# Side-chain chemistry at a minibinder interface with an ASCH domain protein

The site considered here, on an ASCH domain-containing protein from *Acidithiobacillus*, poses a mixed chemical problem. Nonpolar side chains lie among lysines, hydroxyls and exposed backbone, so a binder must cover greasy surface while compensating any polar group it deprives of water.

Target sequence: MPNSQKLLTQKRKEHPILFNSEMINAILSGRKTVTRRIAKGDLLKSPAGKPGDVLWVRETWMDLANTGIYDADGKPQRYAYGANCLPGSASDEARKDFGLKWKPSIHMPRDVCRLLLEVTDVRLERLQDISPEEARAEGCPTASLKDPVGWYRSLWQSIHGQASWDVDLNVWVIHFEVLR

Starting minibinder, 74 residues: MYDISKIDIPDESLKFHFKYLVKSGIFTDEQLEKVENFLKNPKDDIEKEDFISLVQFFVKTGDPDDILDFVEEN

A model of the two together, with the target as the first chain:
């Protein structure tokens, strides 16, 4: 058994994960606490590792260095995130004023990451076994609460194609909590 | 004009997203041919997820450059 000081300072394993802006907002609002990813040939390893591991979230972003834009605390704002960019916001104005382009999530470096999730459970399930409660936890918006599984089917199809739901693939079901 | 009926992309999800790019009208036929050829043999599941993420980004921005750069670089 490692000594208690070494155990307490041991870093958790981190895994990158991509979310679009709608899913980021669902996570930040507390509506989304689970995500499903297609399970491929290696059914022994999830893309999110195991409970206790950390997911570092990659999202649409912008580097505001040298723009002179300040955050609400009066400090220079270094980054903007697509999930928080309302029309007329400071980051929206900076993009327009400086001719800046949003950068896609796949290019976001670890240092830009603002959202860390702790993995709390990982299971392998069939896609269509999702319950209404689990569909709500996937981030179902209030307007869709009458049929959360129908909402999730539409979301799935928007990512993987119209026929993808009926295939009923194996999925990793990854539960998480926001760390920061 | 690109012929959607002759698209030869084995992965159904990638084909779905490629058809969106065709229907968008933003890509030239030459650019679409390069993208289709790339999508016939993706390197791995990470590259597939990255491509899908770039299409979702394109849906929001209308900017084809990141998709075209990704195909050229990989």
């Amino acid at each position: 058994m490692p000594n208690s000081q070494k155990l307490l300072t041991q870093k958790r394993k981190e895994h990158p994960i991509l979310f679009n802006s709608e899913m980021i907002n669902a996570i930040l609002s507390g509506r989304k606490t689970v995500t499903r990813r297609i399970a491929k040939g290696d059914l022994l390893k999830s893309p999110a590792g195991k409970p206790g591991d950390v997911l570092w979230v990659r999202e649409t972003w912008m580097d505001l260095a040298n723009t002179g834009i300040y955050d609400a605390d009066g400090k220079p704002q270094r980054y903007a995130y697509g999930a928080n960019c309302l029309p007329g916001s400071a980051s929206d104005e900076a993009r327009k004023d400086f001719g800046l382009k949003w950068k896609p999530s796949i290019h976001m470096p670890r240092d830009v990451c603002r959202l860390l999730l702790e993995v709390t459970d990982v299971r392998l399930e069939r896609l269509q076994d999702i319950s209404p409660e689990e569909a709500r936890a996937e981030g179902c918006p209030t307007a869709s609460l009458k049929d959360p599984v129908g909402w999730y089917r539409s979301l799935w199809q928007s990512i993987h194609g119209q026929a993808s739901w009926d295939v009923d693939l194996n999925v990793w079901v990854i539960h998480f909590e926001v760390l920061r | 004009m690109y012929d959607i009926s002759k698209i030869d992309i084995p992965d159904e999800s990638l084909k779905f997203h490629f058809k969106y790019l065709v229907k968008s009208g933003i890509f030239t036929d030459e650019q679409l041919e390069k993208v289709e050829n790339f999508l016939k043999n993706p390197k791995d599941d990470i590259e597939k997820e990255d491509f899908i993420s770039l299409v979702q980004f394109f849906v929001k921005t209308g900017d084809p450059d990141d998709i075209l750069d990704f195909v050229e670089e990989n």

All structures and binding effects described here are computed, and none is measured. Each mutant is made from, and compared with, the best design so far, called the incumbent. Residues belong to the binder unless identified as the target's.

## 1. S53E/F70M

S53E/F70M is predicted to be neutral. In helix 3, E53 keeps the serine's hydrogen bond to target S105 and also reaches target L18 and I106. In helix 4, M70 gives up the phenylalanine's contact with target I106. Gains and losses may cancel, and the starting design remains the incumbent.

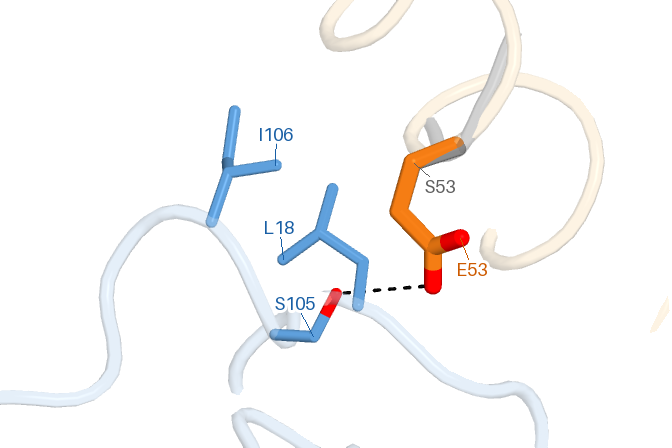
S53E beside target L18, S105 and I106, with the old side chain gray, the new one orange and target residues blue. Only one of the repeated predictions is pictured each time, with dashes for its possible hydrogen bonds; some don't hold up in repeat predictions, and the text doesn't count them.

## 2. F16Y/D65Q

F16Y/D65Q underperforms badly in silico and is discarded. In the incumbent, F16 in helix 1 rests against target G161, and D65 in helix 4 forms a salt bridge with target K101. The mutant cannot be placed reliably on the target. Burying a new hydroxyl or removing the charge could each be costly, but the two are not separated.

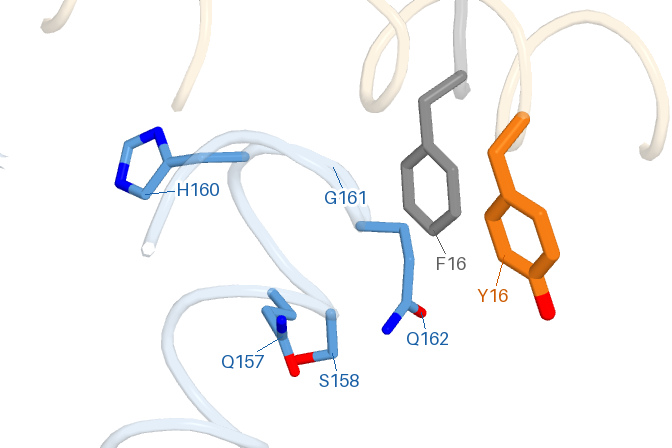
F16Y near target Q157, S158, H160, G161 and Q162.

## 3. E49Q/I52L

With E49Q/I52L, computed binding goes down, and the incumbent stands. Both helix 3 positions are peripheral: E49 grazes target L18, and I52 grazes target I159. These faint contacts do not explain the loss, and the mutant yields no dependable complex to inspect.

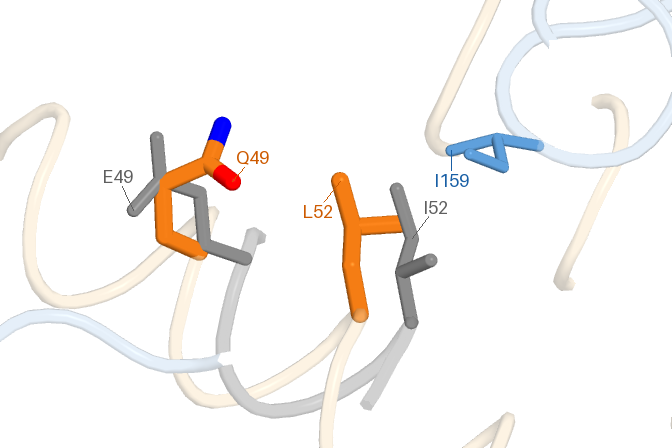
E49Q/I52L with target I159.

## 4. S53D/Q56N

S53D/Q56N is computed to be strongly unfavorable and is not kept. In helix 3, S53 hydrogen-bonds to target S105, while Q56 only brushes target N20 and I159. The mutant's placement is uncertain. Aspartate may hold its charge too near nonpolar surface, which the longer glutamate of mutant 1 could avoid, although shortening Q56 may also matter.

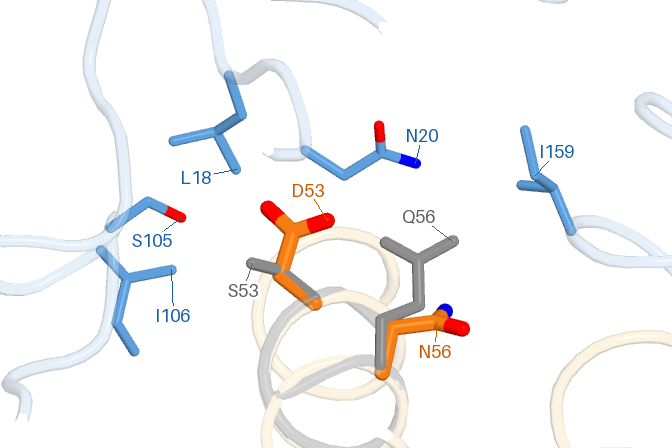
S53D/Q56N superimposed on the earlier design's pose, with target L18, N20, S105, I106 and I159.

## 5. D66Y

D66Y outperforms the incumbent by a wide margin in silico. The helix 4 aspartate lies against target P104, whereas tyrosine covers both that proline and target H107. An aromatic ring probably suits these cyclic side chains better than a carboxylate, which is costly to dehydrate. Elsewhere, T61 meets target W102, and D65 loses its salt bridge to target K101. D66Y is carried forward.

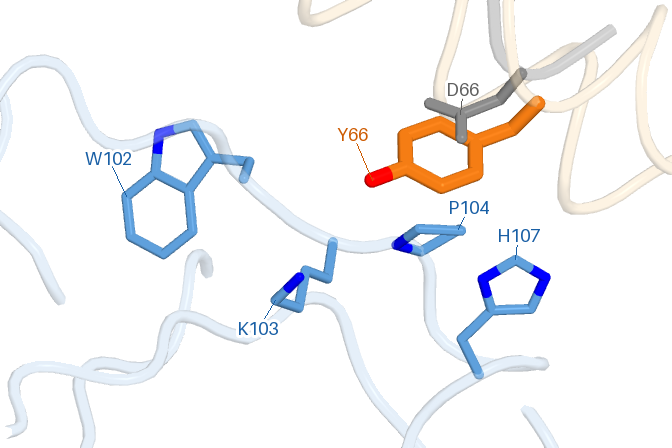
D66Y with target W102, K103, P104 and H107.

## 6. F16I/Y20H

The F16I/Y20H mutant is expected to be a stronger binder. In helix 1, I16 sits against target G161 as phenylalanine does, so this contact needs no ring. Neither residue at position 20 engages the target consistently. Farther away, S53 gains a hydrogen bond to target S105 and D65 recovers its salt bridge to target K101, suggesting a small change in seating. Both substitutions are retained, their separate contributions unknown.

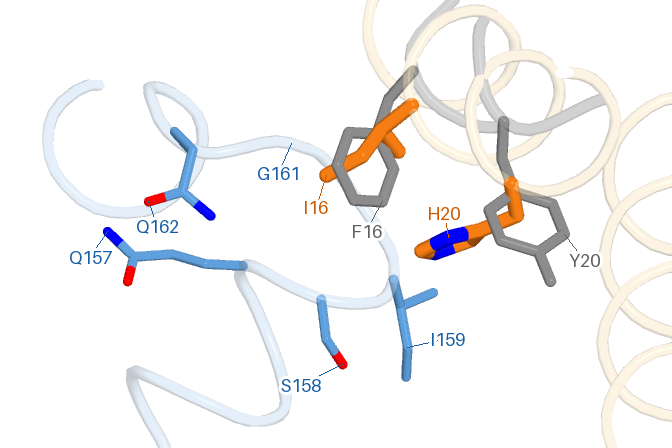
F16I/Y20H near target Q157, S158, I159, G161 and Q162.

## 7. D50A/F57W

D50A/F57W is predicted to be highly deleterious and is dropped. In the incumbent's helix 3, D50 contacts target I106, and F57 nestles among target T60, W102, K103 and P104. No trustworthy binding mode emerges for the mutant. Tryptophan may be too bulky for this niche, but truncating D50 could also be responsible.

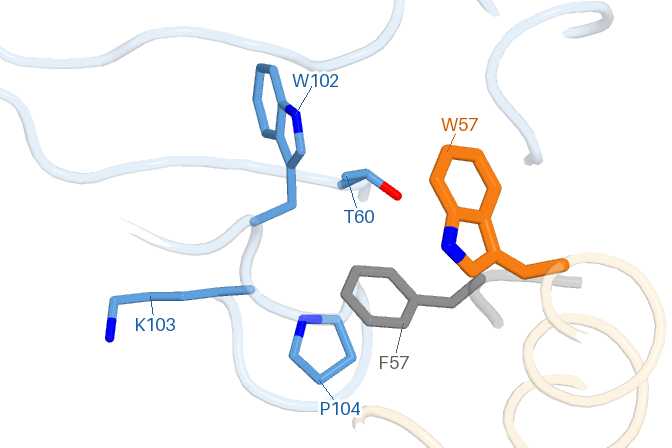
F57W among target T60, W102, K103 and P104.

## 8. V59K/K60E

Computed binding goes up with V59K/K60E. Neither original helix 3 residue holds a lasting contact with the target, nor does K59. E60, however, hydrogen-bonds to the backbone and side chain of target S21 and to target T60, while the bond from S53 to target S105 lapses. A carboxylate is a good acceptor for backbone amide and hydroxyl donors, which plausibly explains the gain. Both substitutions enter the incumbent.

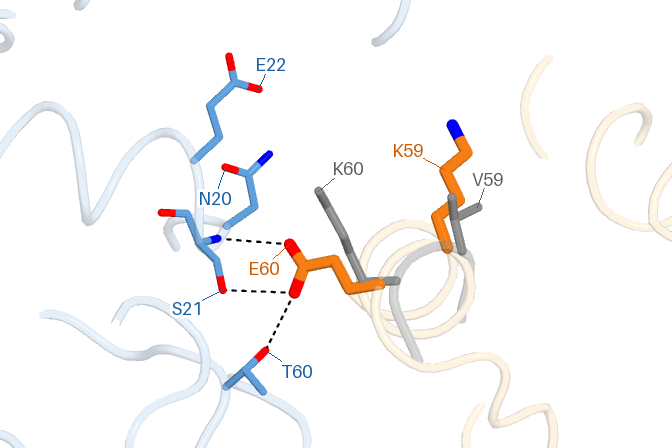
V59K/K60E with target N20, S21, E22 and T60.

## 9. H17Y/Y66F

H17Y/Y66F is expected to give a much weaker binder and is set aside. In helix 1, Y17 preserves the histidine's hydrogen bond to the backbone of target I159 and adds packing against that residue. F66 still covers target P104 and H107. The contacts thus leave the decline unexplained, and either the larger ring at 17 or the missing hydroxyl at 66 might contribute.

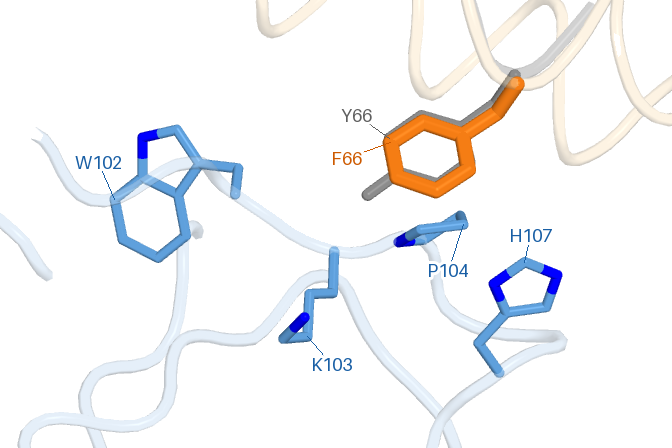
Y66F with target W102, K103, P104 and H107.

## 10. L14D

On its own, L14D is computed to be very unfavorable, so leucine stays. L14 in helix 1 has no persistent target contact, yet the mutant lacks a well-defined position on the target. Leucine may support the binder's own fold, a role for which charged aspartate, a poor helix former, is ill suited.

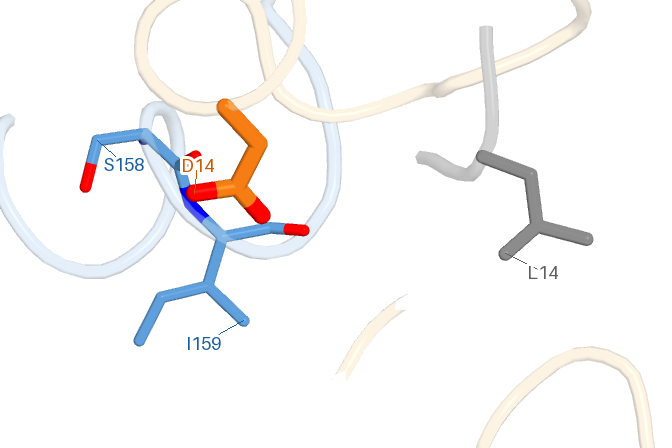
L14D overlaid on the earlier design's pose, near target S158 and I159.

## 11. L14D/S53E

For L14D/S53E, computed binding goes down sharply, and the incumbent is unchanged. Position 14 still has no stable target partner. S53 skims target L18, S105 and I106, and E53 skims only L18 and S105. In helix 3, D45 loses its salt bridge to target K40, and the like-charged K48 also leaves that lysine's vicinity. Given mutant 10, L14D is the likelier cause.

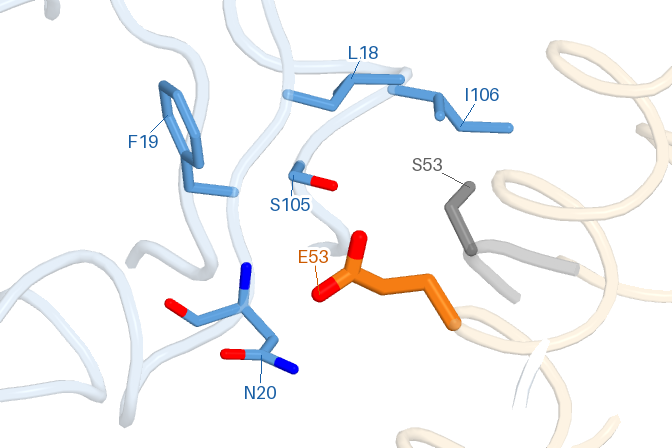
S53E with target L18, F19, N20, S105 and I106.

## 12. E60N

E60N underperforms in silico, and glutamate is retained. Asparagine, shorter and uncharged, keeps none of the hydrogen bonds to target S21 and T60. Because K59 is still present, this mutant isolates a contribution from E60, probably through its reach, its charge or both.

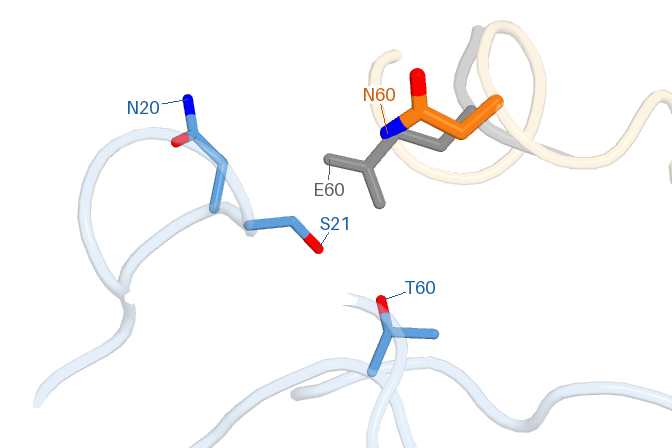
E60N near target N20, S21 and T60.

## 13. F58Y/P64K

F58Y/P64K leaves computed binding essentially unchanged and is not adopted. Position 58 in helix 3 and position 64 in helix 4 make no sustained target contact before or after substitution, which may be why added polarity is tolerated.

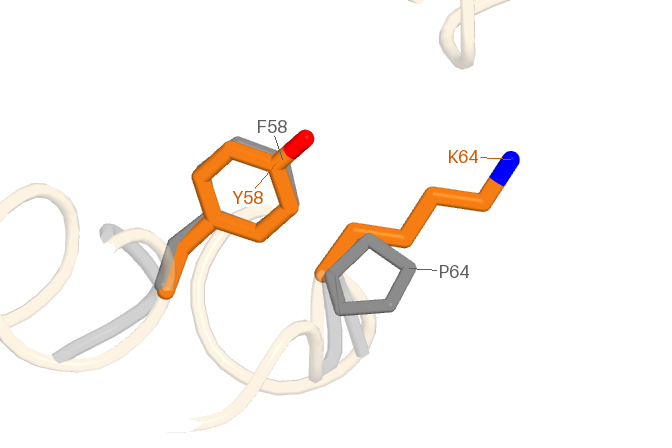
F58Y/P64K, with no target residue near enough to draw.

## 14. E12P/S53V

The predicted effect of E12P/S53V is neutral, so the incumbent remains. In helix 1, proline loosens the contact that E12 makes with target G161. V53 packs against target I106, which serine only skims, and E49 gains a salt bridge to target K40. These changes may offset one another.

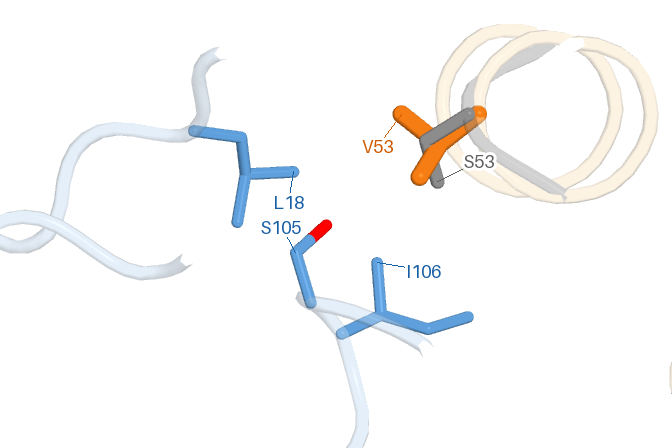
S53V beside target L18, S105 and I106.

## 15. E60D/D63G

E60D/D63G is predicted to be severely deleterious and is rejected. D60 keeps the charge but loses the hydrogen bonds to target S21 and T60, suggesting, as with asparagine, that length matters. Glycine removes the salt bridge from loop residue D63 to target K101, and D65 loses its bridge to the same lysine. The penalty cannot be divided between the substitutions.

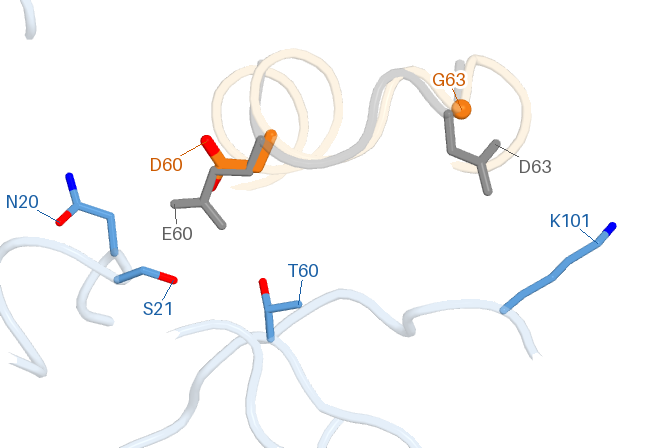
E60D/D63G with target N20, S21, T60 and K101.

## What the target asks of a binder

The best design is mutant 8, which carries F16I/Y20H/V59K/K60E/D66Y. Its interface is modelled with confidence, and it is expected to be a much stronger binder than the starting design.

Final sequence: MYDISKIDIPDESLKIHFKHLVKSGIFTDEQLEKVENFLKNPKDDIEKEDFISLVQFFKETGDPDYILDFVEEN

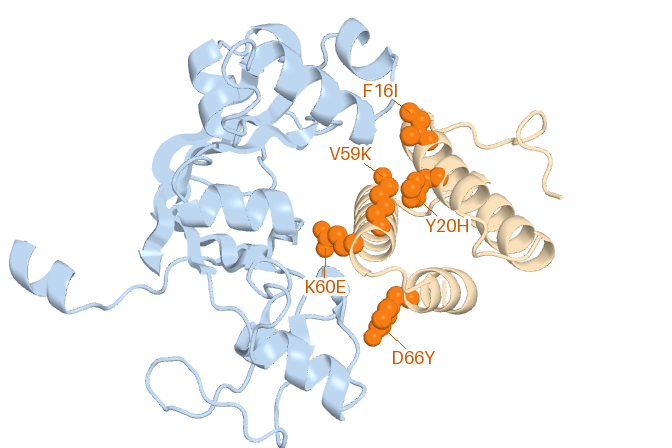
The final complex, with the target pale blue, the binder pale orange and side chains that differ from the start as orange spheres.

The predictions favor a nonpolar center, with L54, F57 and F70 covering the target's surface around W102, P104 and I106. Tyrosine at 66, against target P104 and H107, is the clearest individual gain. Around this center they favor acidic side chains: a full-length glutamate at 60 for target S21 and T60, aspartates at 63 and 65 for target K101, and D45, never varied, for target K40. Helix 1 supplies I16 against target G161, while S13 and H17 hydrogen-bond to the backbone of target I159.

The predictions argue against aspartate at 14, even though that position lies off the interface, and against shorter side chains at 60. Position 53 appears to tolerate glutamate or valine, without a net gain in the pairs tested. Aspartate at 53, tryptophan at 57, phenylalanine at 66 and loss of charge at 63 or 65 also warrant caution, although each is disfavored only in the company of a second substitution.